The surface covered by this minibinder was a mostly helical face of a type II toxin-antitoxin system RelE/ParE family toxin from Pseudomonadota. It mixed hydrophobic side chains with lysines, arginines and a few acidic residues, and took in a short strand and loop near the toxin's N-terminus.

Target sequence: MTDANPYKLRIPDELASFIRKLHPRIKKHVRYAFETILEDPYSGKALKDELEGLRTFRIKRYRVIYRINKKCSELEIVALGPRKNIYEDTFRIISK

Starting binder, 91 residues: ESVKEIVIKAERKFQLNSLFNVDYEGIKDEEIKEKLNKKLDRIAERMIKILKDWVKKNPNATAKEVRKFVKKLMKEQEKMLKEALEEAKAQ

In silico complex, binder last:
Amino acid sequence: MTDANPYKLRIPDELASFIRKLHPRIKKHVRYAFETILEDPYSGKALKDELEGLRTFRIKRYRVIYRINKKCSELEIVALGPRKNIYEDTFRIISK
Amino acid sequence: ESVKEIVIKAERKFQLNSLFNVDYEGIKDEEIKEKLNKKLDRIAERMIKILKDWVKKNPNATAKEVRKFVKKLMKEQEKMLKEALEEAKAQ
């Protein structure tokens, strides 16, 4: 049986800084998304092709892109941003 | 709800509080932001360590007693986050 999910949040410093600057209303939604993903890591949709191995979770017009690291028991937040640009931005991040 | 489950959920809350309950309004210096970020991470880690050490020292604590201690630590974290932010703004 998979008990309480032991996953911990891992977030790059640059993304943490971005989150701390968000409007309070958006910040509330992002926190909800992180809580949801920590409780159920597979609640986001699996991405395909060049983004395979990543998952996306929808927050209104925003997306949270994350990776499940089972070995380290971590949820790595890869990108966060508006749906318009997020998949292209994510590709740039992981291609570096 | 078991003590183990309460501790895991508390760890997540400590991390999320240190991430979401502080903002950078009024702070523009990147070096100050970096120092603040490290302090916020250390505050979350300290709360987690205190909770785990307490549970280890109190192996017979009930779920109710653990929840009460977690609430106490959440209030302490709130104070520490506010103090860290005020210190950063003063620089």

The structures and the changes in binding described here all came from computation, and none was measured. Each mutant was made from the best design up to that point, the incumbent, and compared with it.

With alanine in place of the binder's Lys64, predicted binding was unchanged. This position lay in the third helix, where neither side chain kept up any contact with the target, so there was presumably little to gain or lose. The starting design remained the incumbent.

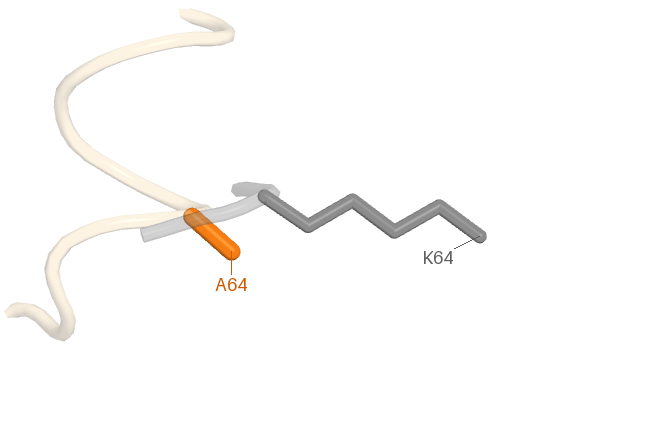
Alanine in place of Lys64, with no target residue near enough to draw; in the close-ups, old side chains are gray, new ones orange and target residues blue. Here and below, any dashes link polar atoms that lie close in one sampled model; some don't hold up in repeat predictions, and the text doesn't count them.

Methionine in place of Leu40, in the binder's second helix, ranked about the same and was not kept. The leucine had rested against the target's Arg20, which methionine only grazed. An arginine's carbon stem can serve as a hydrophobic partner, but this particular contact seemed to count for little.

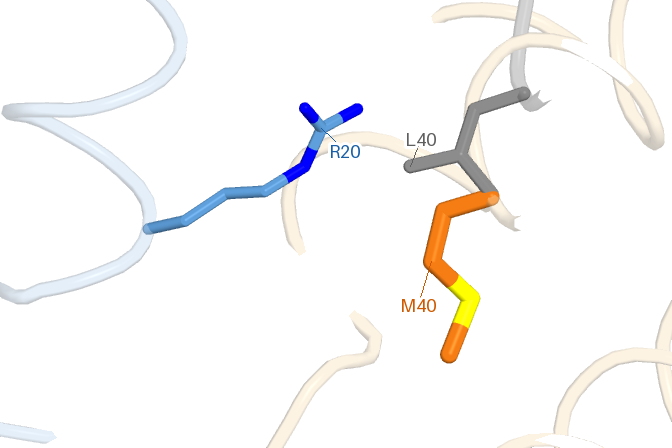
Methionine in place of Leu40, with the target's Arg20.

Putting tyrosine in place of Leu16, in the binder's first helix, made no real difference to predicted affinity. The ring preserved leucine's contacts with the target's Phe34 and Glu35 and also reached its Leu9. Elsewhere, the binder's Arg12 and Asn17 lost hydrogen bonds to the target's Asn5 backbone and Arg31, respectively. Gains and losses may have cancelled, and leucine stayed.

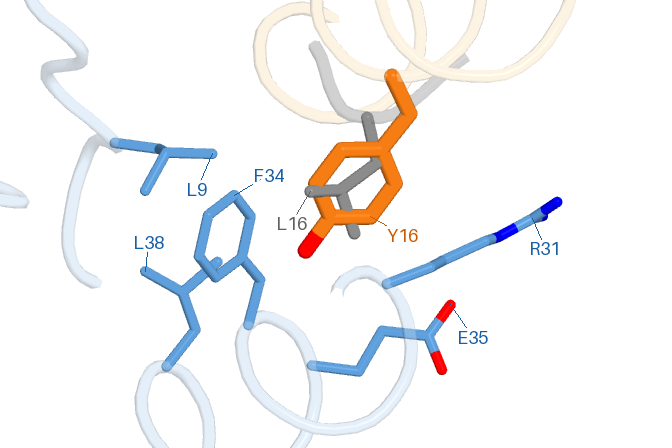
Tyrosine in place of Leu16, with target residues Leu9, Arg31, Phe34, Glu35 and Leu38.

The mutant with lysine in place of Phe20 ranked far worse. At the end of the binder's first helix, the phenyl ring had nestled among the target's Ile19, Val30 and Phe34 and alongside its Lys27 and Arg31. The mutant could not be placed reliably on the target. A positive charge probably suited neither the greasy floor of this pocket nor its basic rim.

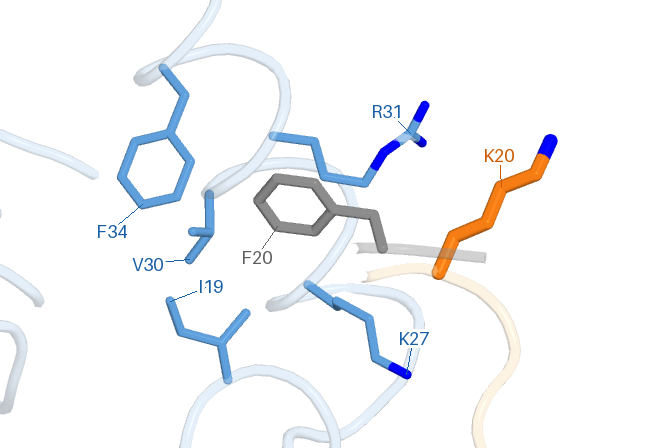
Lysine in place of Phe20, with target residues Ile19, Lys27, Val30, Arg31 and Phe34.

Predicted binding was essentially unchanged by glutamate in place of Ser18. This first-helix residue hydrogen-bonded to the target's Arg20 through its own backbone, which either amino acid could do. The new carboxylate formed no salt bridge with the arginine, and the incumbent kept its serine.

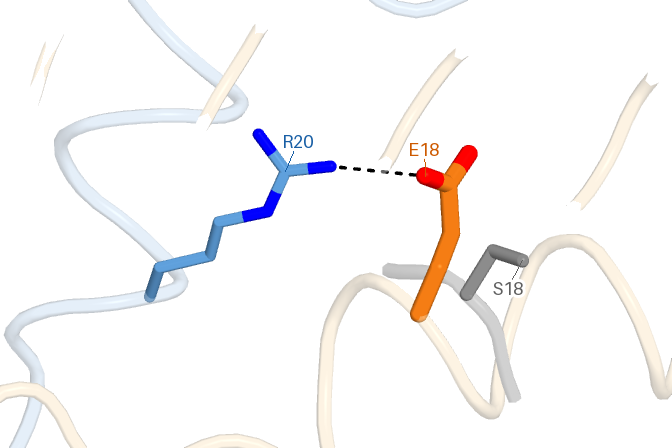
Glutamate in place of Ser18, with the target's Arg20.

Asparagine in place of Leu16, together with leucine in place of Lys33, gave what was expected to be a weaker binder. The small, polar asparagine lost leucine's contact with the target's Phe34 and only skimmed its surroundings, while the binder's Gln15 lost a hydrogen bond to the target's Leu9 backbone. Position 33, in the second helix, brushed the target's Lys21 before and after. Poorer hydrophobic cover at position 16 looked the likelier cause, though it was not tested alone.

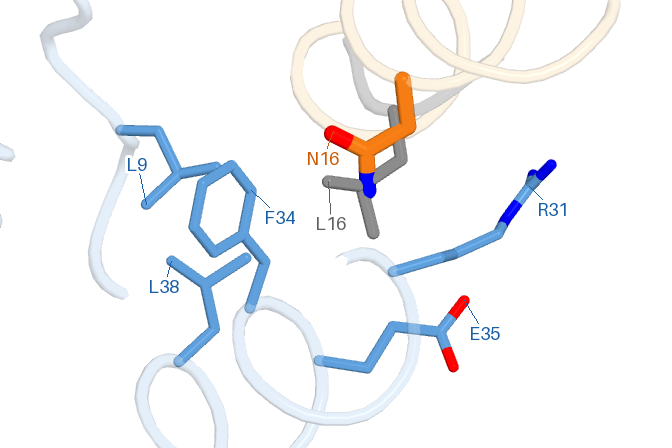
Asparagine in place of Leu16, with target residues Leu9, Arg31, Phe34, Glu35 and Leu38.

Arginine in place of Tyr24, in the loop after the binder's first helix, left predicted affinity about where it was. Tyrosine had lain against the target's Arg20 and Lys21, whereas arginine made only glancing contact with these and with its Ser17. The aromatic ring thus appeared dispensable, but the substitution was not adopted.

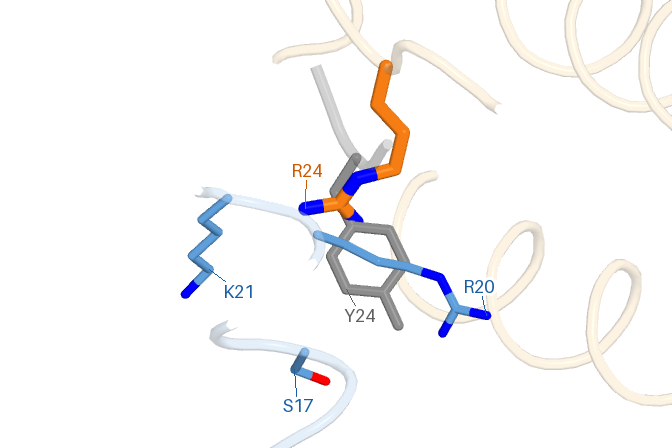
Arginine in place of Tyr24, with target residues Ser17, Arg20 and Lys21.

With arginine in place of the binder's Phe20, predicted binding was much weaker. The ring's nonpolar contacts disappeared, leaving a hydrogen bond from the binder's backbone to the target's Lys27, and the binder's Asn21 lost its hydrogen bond to the target's Arg31. As with lysine, a long, charged side chain seemed a poor match for a hydrophobic pocket.

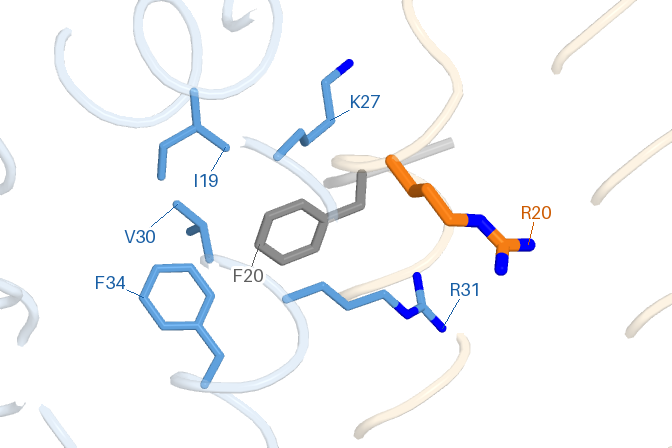
Arginine in place of the binder's Phe20, with target residues Ile19, Lys27, Val30, Arg31 and Phe34.

A mutant combining valine in place of Arg12 with leucine in place of Val22 ranked far worse. From the binder's first helix, Arg12 had hydrogen-bonded to the target's backbone at Asn5, Tyr7 and Leu38, while Val22, in the loop, had only marginal contact with the target. No trustworthy bound arrangement emerged for the mutant. Valine's side chain cannot donate hydrogen bonds, which offered a plausible explanation, but the loop substitution could also have contributed.

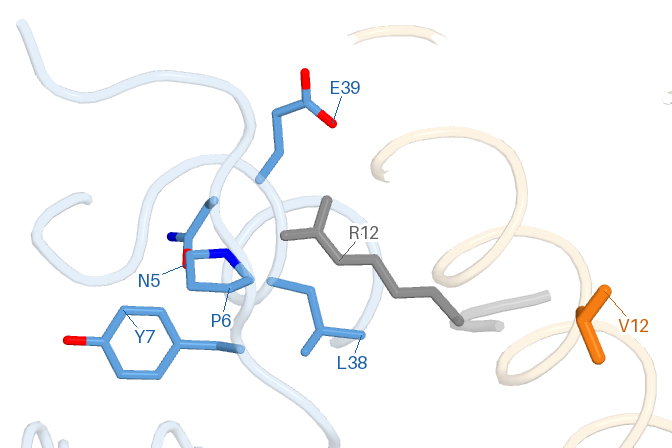
Valine in place of Arg12, laid onto the earlier design's pose, with target residues Asn5, Pro6, Tyr7, Leu38 and Glu39.

Tyrosine in place of Glu11 plus tryptophan in place of Leu16 greatly reduced predicted binding. Both lay in the binder's first helix. Glu11 had formed a salt bridge with the target's Lys8, and tyrosine found no lasting partner. Tryptophan kept leucine's contacts and added the target's Leu9 and Leu38, but the binder's Arg12 and Asn17 each lost a hydrogen bond. Those same bonds had been lost harmlessly with tyrosine at position 16, so the missing salt bridge or the indole's bulk may have been responsible.

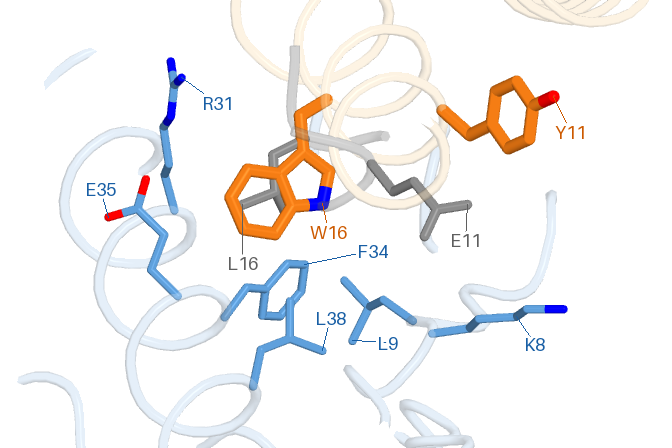
Tryptophan in place of Leu16 and tyrosine in place of Glu11, with target residues including Lys8, Leu9, Phe34 and Leu38.

Glutamine in place of Glu1 and serine in place of Lys4 together gave a higher predicted affinity. Neither position, at the binder's N-terminal end, held a persistent contact with the target before or after. The only gain was a further hydrogen bond from the binder's Arg12 to the target's Asn5, so the contacts did little to explain the result. This mutant became the incumbent, carrying both substitutions forward.

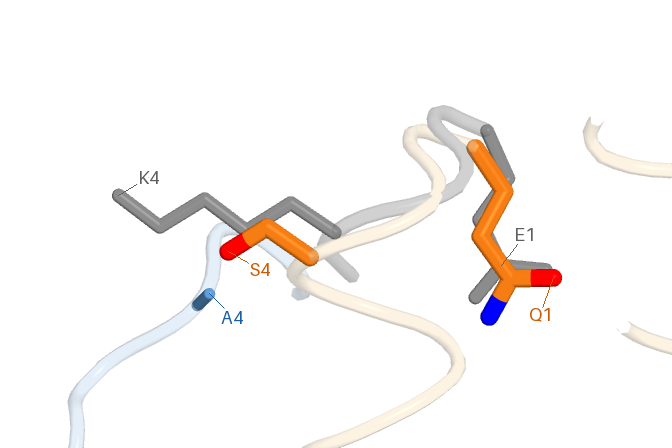
Serine in place of Lys4 and glutamine in place of Glu1, with the target's Ala4.

With histidine in place of Arg12 and methionine in place of Tyr24, predicted binding was improved. Histidine gave up arginine's hydrogen bonds to the target's Asn5 and a salt bridge to its Glu39, yet kept the bond to the Tyr7 backbone and the contact with Leu38. Methionine still leaned on the target's Arg20, though no longer on its Lys21, and the binder's Ile8 gained contact with the target's Pro6. A compact hydrogen-bond donor apparently sufficed at position 12, although neither substitution could be credited alone. Both entered the incumbent.

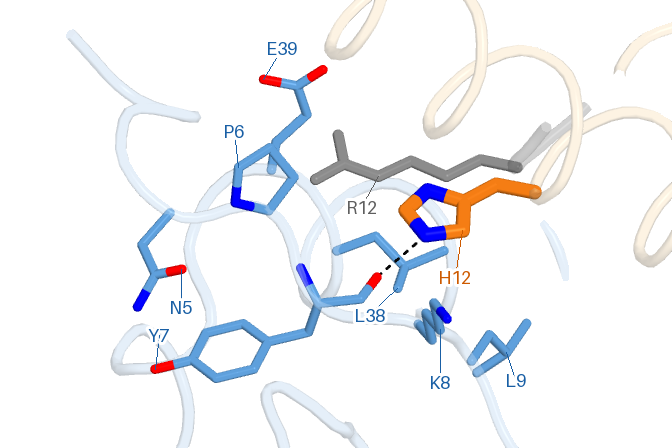
Histidine in place of Arg12, with target residues including Asn5, Tyr7, Leu38 and Glu39.

Serine in place of Asn37, in the binder's second helix, was expected to make a stronger binder. Asparagine had hydrogen-bonded to the target's Ser17 and Arg20, and serine kept only the bonds to the arginine. However, the binder's Glu34 now bonded to the target's Ser17, and the binder's Ser18 gained another bond to that same arginine. The shorter side chain may have let these polar groups settle together more comfortably. This mutant took over as the incumbent.

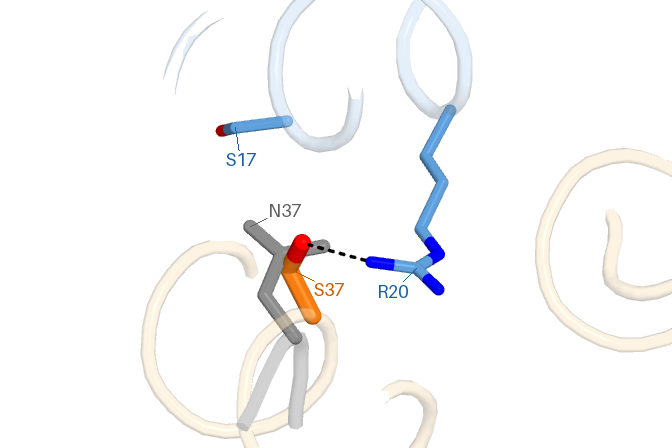
Serine in place of Asn37, with the target's Ser17 and Arg20.

Predicted affinity was far lower with tyrosine in place of Asn17 and isoleucine in place of Phe20. Tyrosine lost asparagine's hydrogen bond to the target's Arg31 and made no stable contact of its own. Isoleucine still met the target's Lys27, Val30 and Arg31, but fell short of its Ile19 and Phe34. This suggested that the pocket needed a ring's size and shape as well as hydrophobicity, though the two substitutions were not separated. The incumbent stood.

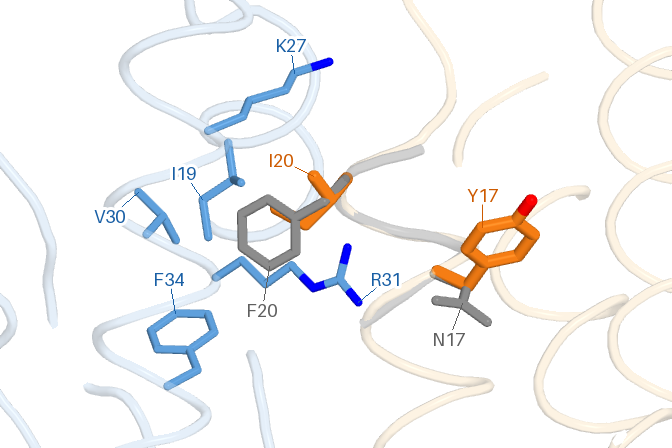
Isoleucine in place of Phe20 and tyrosine in place of Asn17, with target residues Ile19, Lys27, Val30, Arg31 and Phe34.

Aspartate in place of Leu19, paired with glutamine in place of Glu34, ranked much worse. Leu19, in the binder's first helix, had covered the target's Ile11, Ala16, Ile19 and Arg20. The binder's Glu34 had supplied a hydrogen bond to the target's Ser17 and a salt bridge to its Lys21. The mutant's placement was too uncertain to read contacts from. Burying a carboxylate on a largely nonpolar patch was probably costly, and removing the glutamate's charge may have added to the damage.

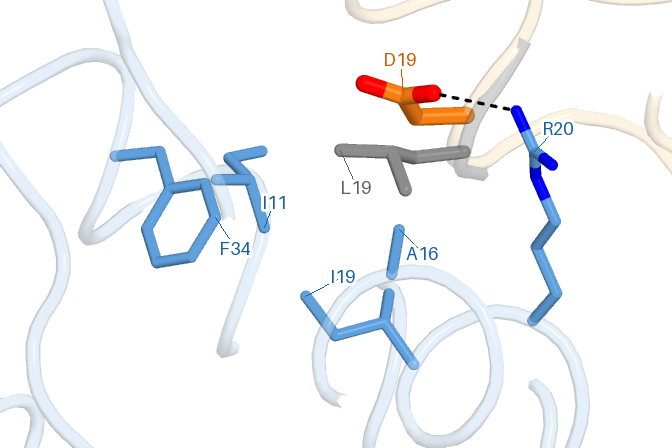
Aspartate in place of Leu19, with target residues Ile11, Ala16, Ile19, Arg20 and Phe34.

Lysine in place of Met24, along with tryptophan in place of Lys33, weakened predicted binding. Lysine lost methionine's contact with the target's Arg20 and merely grazed its Lys21, while tryptophan lay against both. The binder's Ser18 and Glu34 lost their recently gained hydrogen bonds. Since arginine had been tolerated at position 24 earlier, positive charge alone was an unconvincing explanation, and the bulky tryptophan may have disturbed the polar network. Neither substitution was kept.

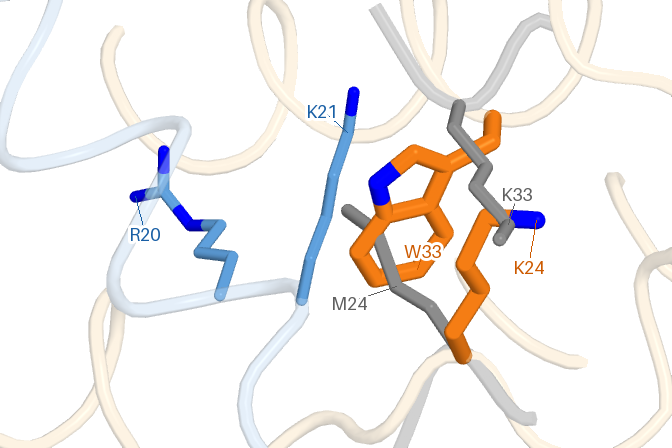
Tryptophan in place of Lys33 and lysine in place of Met24, with the target's Arg20 and Lys21.

The best design overall therefore carried Gln1, Ser4, His12, Met24 and Ser37. It ranked far better than the starting binder, and its interface was modelled with confidence.

Final sequence: QSVSEIVIKAEHKFQLNSLFNVDMEGIKDEEIKEKLSKKLDRIAERMIKILKDWVKKNPNATAKEVRKFVKKLMKEQEKMLKEALEEAKAQ

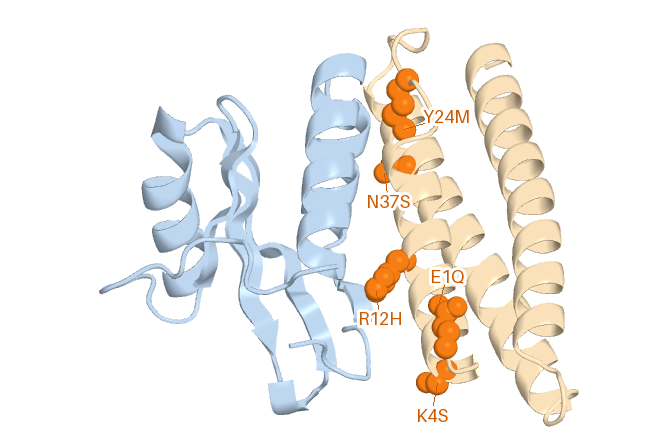
The whole final complex, with the target pale blue, the binder pale orange and side chains that differ from the start as orange spheres.

For this target, the predictions favored a hydrophobic center on the binder's first helix. The clearest requirement was Phe20, filling the pocket around the target's Ile19, Val30 and Phe34. Beside it they favored Leu19 over the target's Ala16 and Ile19, and leucine or tyrosine at position 16 against the target's Phe34.

Around that center, they favored modestly sized polar side chains: a donor such as histidine at binder position 12 for the target's Tyr7 backbone, Asn17 facing the target's Arg31, and Ser37 with Glu34 along the target's Ser17, Arg20 and Lys21. Binder positions 18, 24, 40 and 64 each tolerated a substitution.

Above all, the predictions argued against lysine or arginine at binder position 20. More tentatively, since these came from paired substitutions, they favored keeping Glu11 and avoiding isoleucine at 20, aspartate at 19, asparagine at 16, valine at 12 and tryptophan at 16 or 33.